# A nanobody against Immunity protein 63

The surface this nanobody covers on Immunity protein 63, from a polymorphic toxin system of Actinoallomurus, is largely helical. Small alanine, glycine and threonine residues lie among aromatic rings and scattered charges. All structures and binding outcomes described here are computed predictions, and none comes from an experiment.

Target sequence: MSASSYPEELARLIAVLDRAVEEQPDADRIVRVCASTSDVPVGLARKATRVGHGFVQLTWQLEEPVGIAELDEYRVRALGLIRHHMYMLHAYLDLAFNSTLRRRRSDPHAAAHGLDRPAAELRALCLEVRAAQYRYAHPG

Starting nanobody: DVQLVESGGGLVQPGGSLRLSCAASESILRFFFTAWYRQGPGEQRELVAVITFDGGTSYADSVKGRFTISRDNAKNMVYLLMSNLRPEDTAVYYCNRLGIRPWGQGTQVTVSS

A model of the two together, with the target as the first chain:
């Protein structure tokens, strides 16, 4: 039993979470800039495309249920947090670039806080999964 | 609330051309991203082309120089013009807001002799 083992599934999950954490600062900056009244930097659209598709690819790696209940709970939480980052990214890009608005709108809360809360939750989950990996490797 | 509906797929010979259409129920000017993805038999879904609100475009390396994404704001349409088609372009093609669910049903493109 089973095609995927506890340590293999943990390692796979950690790789996804590490990648999400690596992309998070760019996503956060895009959200803050798009939520503010500041001019949008040259090249932001290209970076947003790369970051946005990067999150899409991570969600695809998490779509299949895992047969080990503990790890499936981590998967579901990770998927939800990554999707939250995606939705925030899209919402604020749409806001900043909406050509149907007469003037650029802002969201002062998002400009000040960006993705602080979902980012903290993502990092906390990453630490939790790594702690599980450590305990598996050091049972005594 | 906003639906993106794909059409224009079909059977075409290698070297042929086909134009796919993506119809939006509301103005595409409200969305930063519109993208074409594709999924071949037994394959993962892959990004093919993206157009952004500011008119920027990007393409997968496998389709550069052969495919063109474009937008008609007045008609609320995004197009994928596919030229010099190859058997490996056979796939279901999806129009999507760069990964935002739900996905449409897609439109089948089959390139066969």
């Amino acid at each position: 039993m089973s095609a995927s083992s506890y340590p293999e599934e943990l390692a796979r999950l950690i790789a996804v979470l590490d990648r999400a954490v690596e992309e998070q600062p760019d996503a956060d900056r895009i959200v803050r800039v798009c939520a503010s009244t500041s001019d949008v930097p040259v090249g932001l659209a290209r970076k947003a495309t790369r970051v946005g598709h990067g999150f899409v690819q991570l969600t695809w790696q998490l779509e299949e249920p895992v047969g080990i209940a503990e790890l499936d709970e981590y998967r579901v939480r990770a998927l939800g947090l990554i999707r939250h980052h995606m939705y925030m990214l899209h919402a604020y890009l749409d806001l900043a670039f909406n050509s149907t608005l007469r003037r650029r709108r802002s969201d002062p809360h998002a400009a000040a806080h960006g993705l602080d809360r979902p980012a903290a939750e993502l990092r906390a989950l990453c630490l939790e999964v790594r702690a599980a990996q450590y305990r598996y490797a050091h049972p005594g | 609330d906003v639906q993106l509906v794909e059409s224009g797929g079909g059977l075409v010979q290698p070297g042929g051309s086909l134009r796919l259409s993506c119809a939006a129920s509301e103005s595409i000017l409200r969305f930063f991203f519109t993208a074409w993805y594709r999924q071949g038999p037994g394959e993962q879904r892959e990004l093919v082309a993206v157009i952004t609100f500011d008119g920027g475009t990007s393409y997968a390396d496998s389709v550069k120089g052969r495919f063109t994404i474009s937008r008609d704001n007045a008609k609320n349409m995004v197009y994928l013009l596919m030229s010099n088609l190859r058997p490996e372009d056979t796939a279901v093609y999806y129009c999507n807001r760069l990964g935002i669910r739900p996905w449409g049903q897609g439109t089948q493109v089959t390139v066969s002799s």

Numbering runs sequentially along each chain, without an antibody numbering scheme. The binder uses its three variable loops, CDR1, CDR2 and CDR3, along with part of its framework. Each mutant is made from the current lead, the best design up to that point, and compared with it.

## The CDR1 loop

What does Leu29Ser do at the edge of the site, where the binder's leucine only grazes target Asn98? The mutant is predicted to bind more tightly and becomes the current lead. Ser29 brushes target Asn98 and Ser99. Such light contacts explain little, though a small polar side chain may suit this polar rim better than leucine.

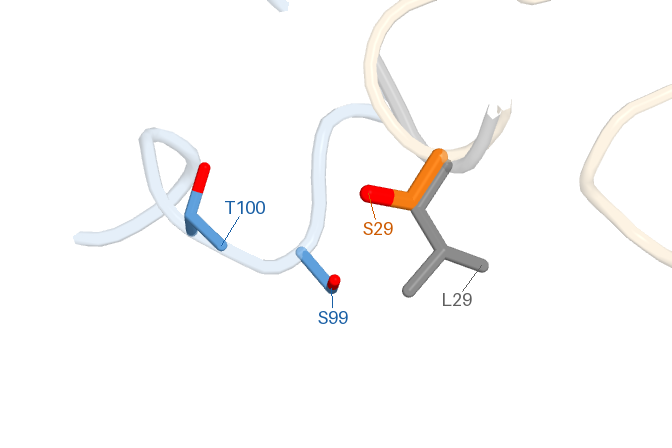
Leu29Ser near target Ser99 and Thr100, with the old side chain in gray, the new one in orange and target residues in blue. Here and below, any dashes link polar atoms that lie close in one sampled model; the description keeps to bonds found in a majority of the models.

How does Phe32Leu fare, given that the binder's ring rests against target Ala45, Leu93 and Phe97 while its backbone hydrogen-bonds to target Asp94? Predicted binding is far weaker, so Phe32 stays. The mutant cannot be placed reliably on the target. Leucine is still hydrophobic, but it probably lacks the shape to span this patch.

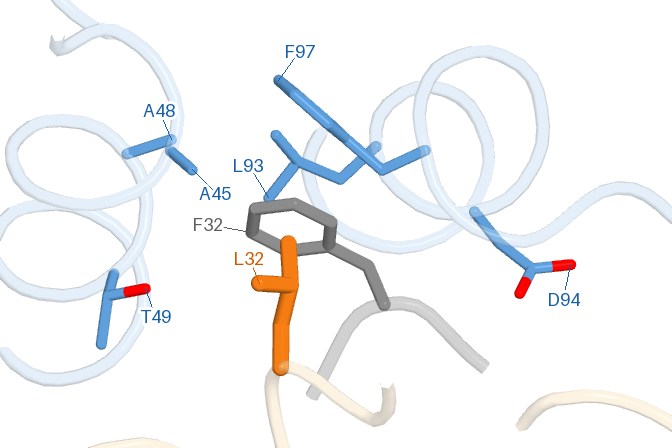
Phe32Leu among target Ala45, Leu93, Asp94 and Phe97.

Does Ser29Thr matter, where the binder's serine lightly meets target Asn98 and Ser99? The mutant is predicted to bind about as tightly, and the current lead keeps serine. Thr29 just reaches target Asn98, so its extra methyl group appears to find little to touch.

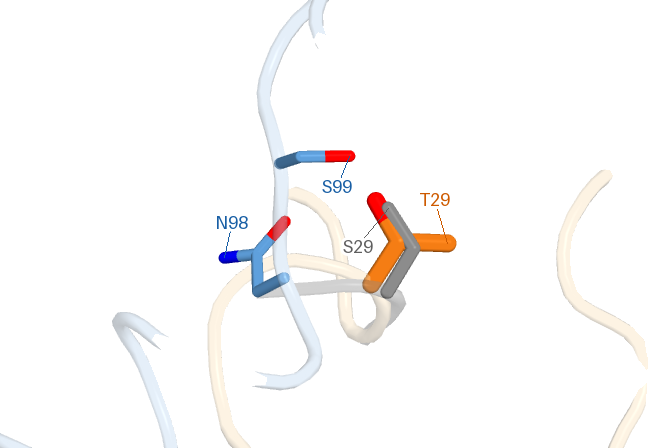
Ser29Thr beside target Asn98 and Ser99.

What happens when Phe32Trp enlarges the ring that lies against target Ala45, Leu93 and Phe97? This mutant is predicted to bind much more weakly and is dropped. No dependable binding position emerges. With both leucine and tryptophan faring badly, the patch seems to select for phenylalanine's particular size and shape.

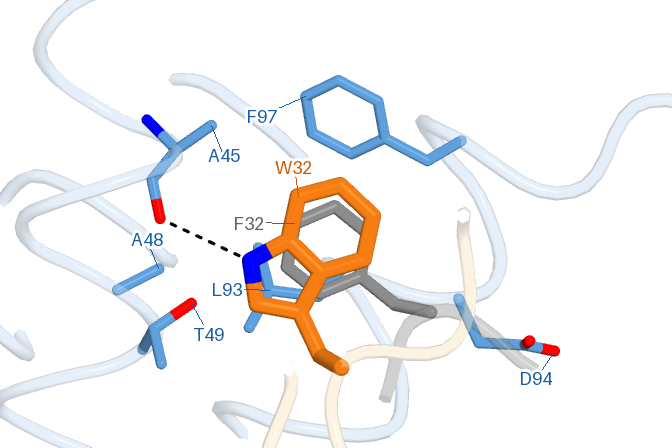
Phe32Trp among target Ala45, Leu93, Asp94 and Phe97.

## The loops across the helical face

What follows from pairing Phe53Gln with Leu98Asn? In the binder, Phe53 of CDR2 leans on target Phe97 and Ser99, and Leu98 of CDR3 covers target Gly52 and His53. The pair is predicted to bind far more weakly, and neither replacement is kept. The complex has no trustworthy arrangement. Trading hydrophobic side chains for amides may cost packing, but the loss cannot be assigned to either one.

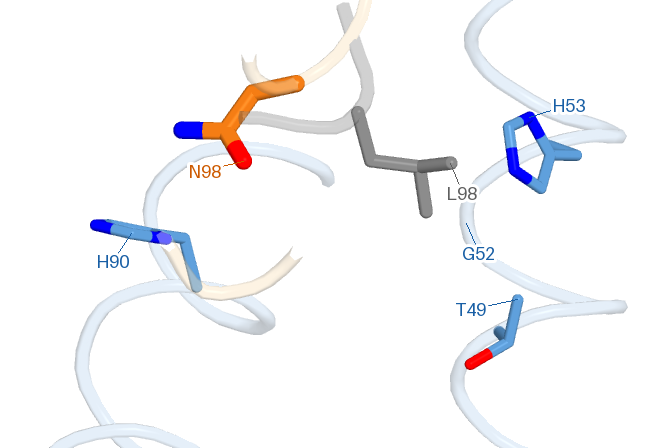
Leu98Asn near target Thr49, Gly52, His53 and His90.

How does the binder respond to Phe53Trp alone, at the position touching target Phe97 and Ser99? Modelled binding weakens sharply, leaving the current lead unchanged. Trp53 instead meets target Ala45 and hydrogen-bonds to target Thr49, while binder Ile100 loses its contact with target Tyr87. The bulkier ring may not fit the original spot, and the new hydrogen bond evidently does not compensate.

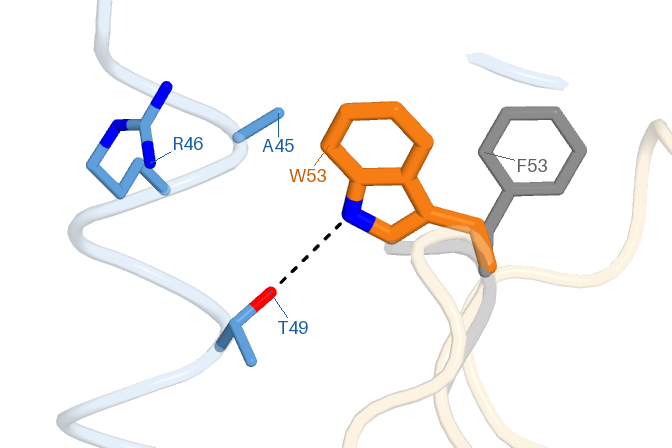
Phe53Trp near target Ala45, Arg46 and Thr49, with the old binder laid onto the new pose.

What if Phe33Leu and Val50Gly shrink two side chains together? Binder Phe33 sits against target Ala48, Thr49, His90 and Leu93, and binder Val50 against the same Thr49. The mutant is predicted to bind much more weakly and is set aside. Leu33 touches target Thr49 and His53, and Gly50 makes no lasting contact. Binder Phe32 gains target Ala48, and binder Arg97 gains packing and a hydrogen bond with target His90, but binder Ile100 leaves target Tyr87. Either replacement could leave this region underfilled.

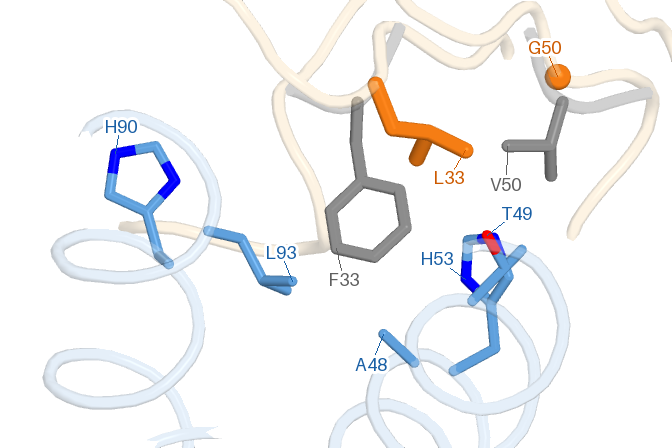
Phe33Leu and Val50Gly with target Ala48, Thr49, His53, His90 and Leu93.

What do Gly99Leu and Arg101Gln do in CDR3? Binder Gly99 skims target Val56 and Met86, while binder Arg101 lies against target Arg83 despite their shared positive charge. The mutant is predicted to bind more weakly, so both original residues remain. Leu99 grazes target Tyr87, and Gln101 has no stable partner.

The binder also shifts. Its Phe32 loses the hydrogen bond to target Asp94, its Phe33 trades target Ala48 for Gly52, and its Tyr37 leaves target Trp60. Binder Arg30 reaches target Ser99, and binder Glu46 nears the likewise negative target Glu63. Any relief from separating the arginines seems outweighed by this rearrangement.

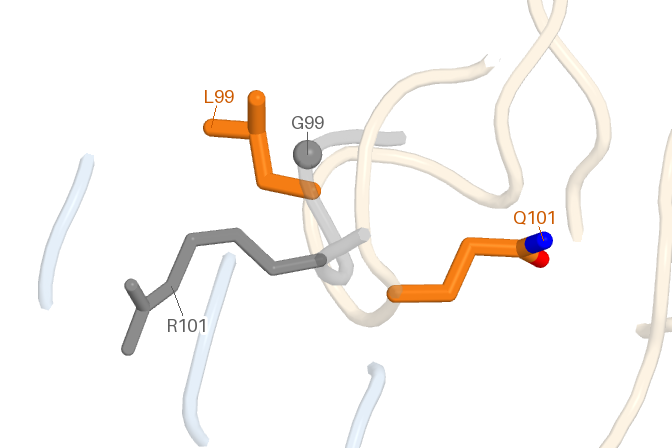
Gly99Leu and Arg101Gln, with the old binder laid onto the new pose and no target residue close enough to draw.

And what of Gly99Ile by itself, replacing the glycine close to target Val56 and Met86? Binding is predicted to be far weaker, and glycine stays. Ile99 presses on target Tyr87 and His90, but the binder moves. Its Phe32 gains target Ala48 and Thr49 while losing the Asp94 hydrogen bond, and its Phe33 gives up Ala48 and Thr49 for target Gly52. Both mutants at position 99 suggest that a bulky side chain there displaces CDR1.

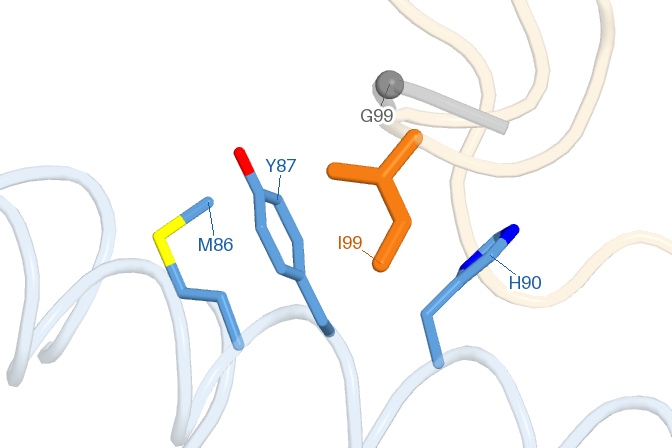
Gly99Ile near target Met86, Tyr87 and His90, with the old binder laid onto the new pose.

How do Ser29Met and Phe33Ile fare together? Binder Ser29 brushes target Asn98 and Ser99, while binder Phe33 spans target Ala48, Thr49, His90 and Leu93. The mutant is predicted to bind far more weakly and is not carried forward. Met29 holds no contact, and Ile33 meets only target Thr49 and Gly52. As the binder shifts, its Phe32 loses the hydrogen bond to target Asp94 and its Leu98 leaves target Gly52. Losing the ring is a plausible cause, though methionine may contribute.

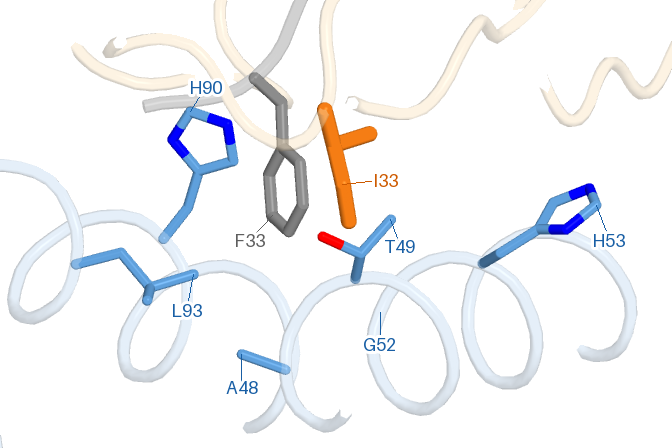
Phe33Ile with target Ala48, Thr49, Gly52, His90 and Leu93.

What comes of Phe53Tyr with Leu98Tyr, where the binder's phenylalanine touches target Phe97 and Ser99 and its leucine touches target Gly52 and His53? Predicted binding falls steeply, and the current lead stands. Tyr53 now lies against target Ala45, and Tyr98 against target His90. Neither keeps its old partners, suggesting that at least one larger, hydroxyl-bearing side chain is poorly accommodated.

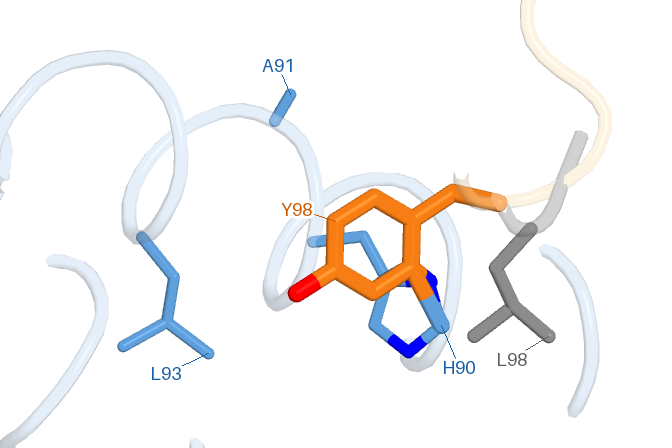
Leu98Tyr near target His90, Ala91 and Leu93, with the old binder laid onto the new pose.

What happens when Phe53Arg and Ser58Glu add charges to CDR2? Binder Phe53 rests on target Phe97 and Ser99, and binder Ser58 scarcely reaches target Thr49. This mutant is predicted to bind more tightly, and both replacements join Ser29 in the current lead. Arg53 stays against target Phe97, and Glu58 settles against target Arg46. Arginine can lie favorably on an aromatic ring, and glutamate complements a positive neighbor, although no salt bridge is seen. Either or both could account for the gain.

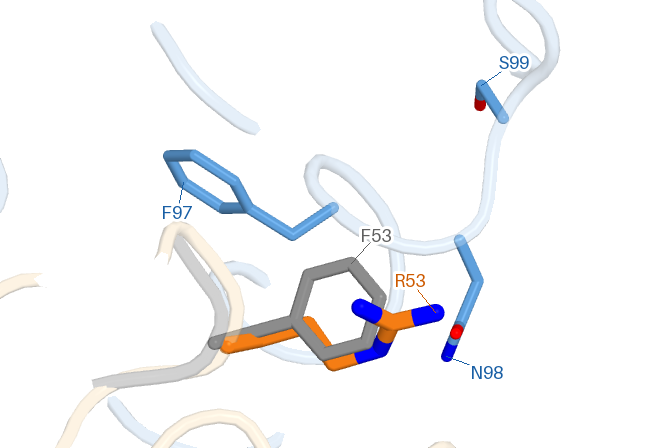
Phe53Arg beside target Phe97, Asn98 and Ser99.

## CDR1 and its neighboring loops

Do Arg30Asn and Thr34Met alter the fit? Binder Arg30 lightly touches target Asp94 and Asn98, and binder Thr34 has no persistent target contact. Predicted binding is essentially unchanged, and neither is adopted. Asn30 hydrogen-bonds to target Asn98, while Met34 remains unengaged. A hydrogen bond at the rim may add little because it replaces bonds to water.

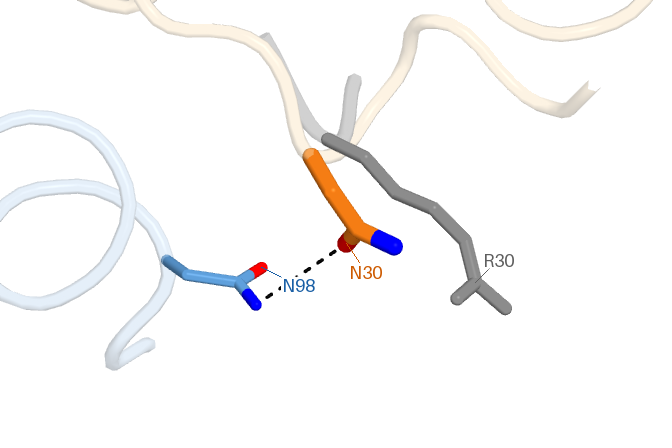
Arg30Asn beside target Asn98.

What if Arg30Asn, near target Asp94 and Asn98, comes with Gly56Thr, at a CDR2 glycine with no regular target partner? The mutant is predicted to bind about as tightly as the current lead, which stays. Asn30 keeps arginine's faint contacts. Binder Thr56 and Thr52 now meet target Ala45, binder Arg53 adds target Ser99, and binder Glu58 adds target Thr49. The contacts do not explain why this extra packing brings no gain.

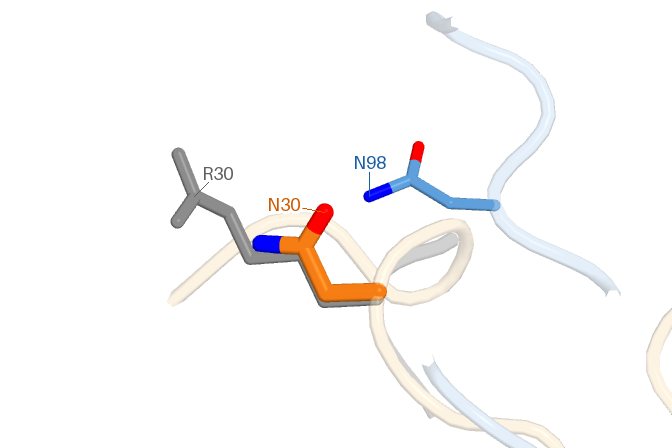
Arg30Asn with target Asn98.

What does Arg30Asn do alone, in place of the arginine that skirts target Asp94 and Asn98? Computed binding hardly moves, and arginine is retained. Asn30 brushes the same target residues, which suggests that the binder depends little on length or charge here.

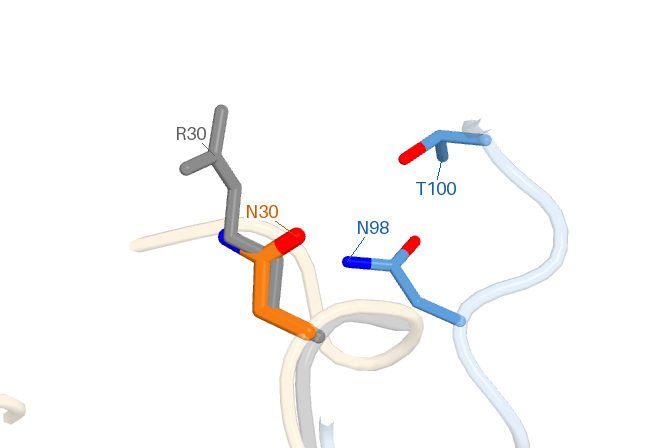
Arg30Asn near target Asn98 and Thr100.

How does Arg30Asn combine with Ile100Leu? Binder Arg30 grazes target Asp94 and Asn98, and in the current lead Ile100 rests on target His90. The pair is predicted to bind with similar strength and is not taken up. Asn30 lightly meets target Asp94, Asn98 and Thr100, while Leu100 lies against target Tyr87 and His90. These equally sized hydrophobic side chains appear interchangeable at binder position 100.

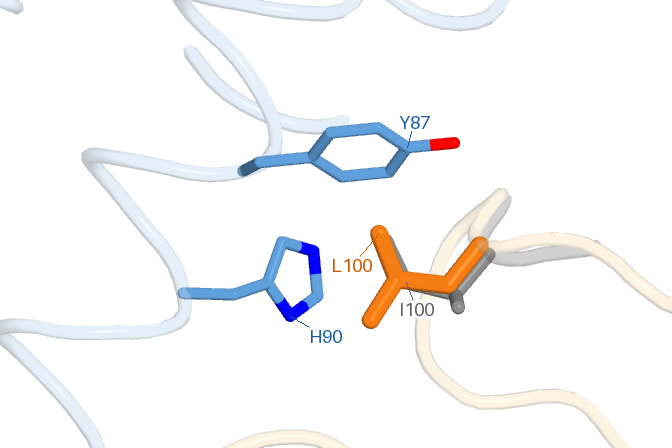
Ile100Leu beside target Tyr87 and His90.

What does Phe33Arg do where the binder's ring spans target Ala48, Thr49, His90 and Leu93? The mutant is predicted to bind much more weakly, so Phe33 remains. No reliable placement is found from which to read new contacts. A flexible, charged side chain is probably a poor substitute for a ring in this partly hydrophobic patch.

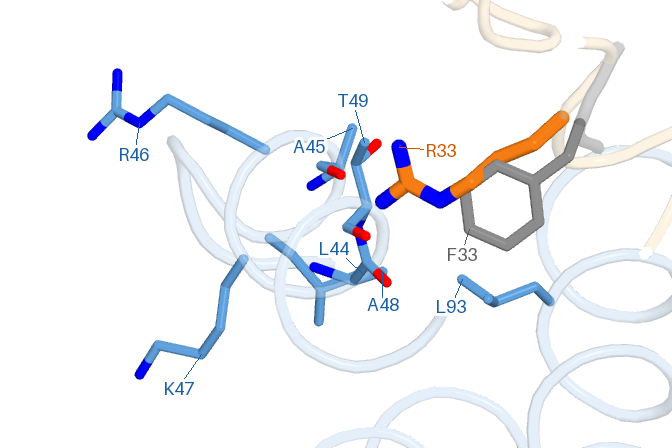
Phe33Arg near target Ala45, Ala48, Thr49 and Leu93, with the mutant laid onto the earlier design's pose.

## The whole interface

The best design carries Leu29Ser, Phe53Arg and Ser58Glu. It is predicted to bind more tightly than the starting nanobody, and its interface is modelled with confidence.

Final sequence: DVQLVESGGGLVQPGGSLRLSCAASESISRFFFTAWYRQGPGEQRELVAVITRDGGTEYADSVKGRFTISRDNAKNMVYLLMSNLRPEDTAVYYCNRLGIRPWGQGTQVTVSS

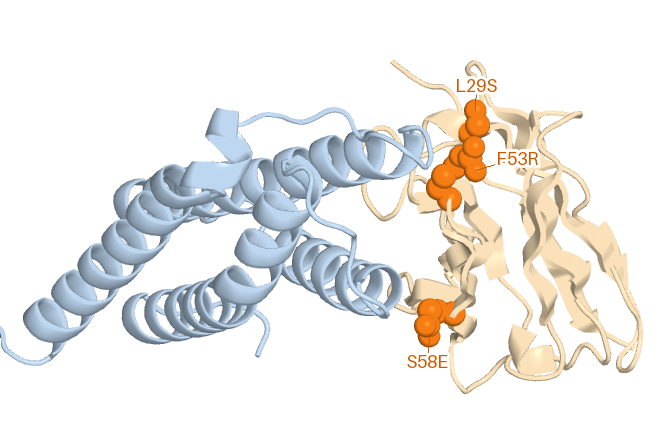
The final complex, with the target in pale blue, the binder in pale orange and side chains that differ from the start as orange spheres.

The predictions favor phenylalanine at binder positions 32 and 33, bridging from target Ala45, Ala48 and Thr49 across to His90, Leu93 and Phe97. Target Asp94 takes a backbone hydrogen bond from binder Phe32 and a salt bridge from binder Arg97. The binder's framework residues Tyr37, Arg45, Leu47 and Trp103 cover target His53 and Trp60, though no mutant tests them or Arg97.

In CDR3, the favored residues are glycine at 99, isoleucine or leucine at 100, and leucine at 98, which is replaced only in pairs. Toward the rim, the predictions favor serine or threonine at binder position 29 and the combination of Arg53 with Glu58, while position 30 accepts arginine or asparagine. They argue against tryptophan at 53, bulk at 99 and replacing either central phenylalanine, even when the replacement makes new contacts of its own.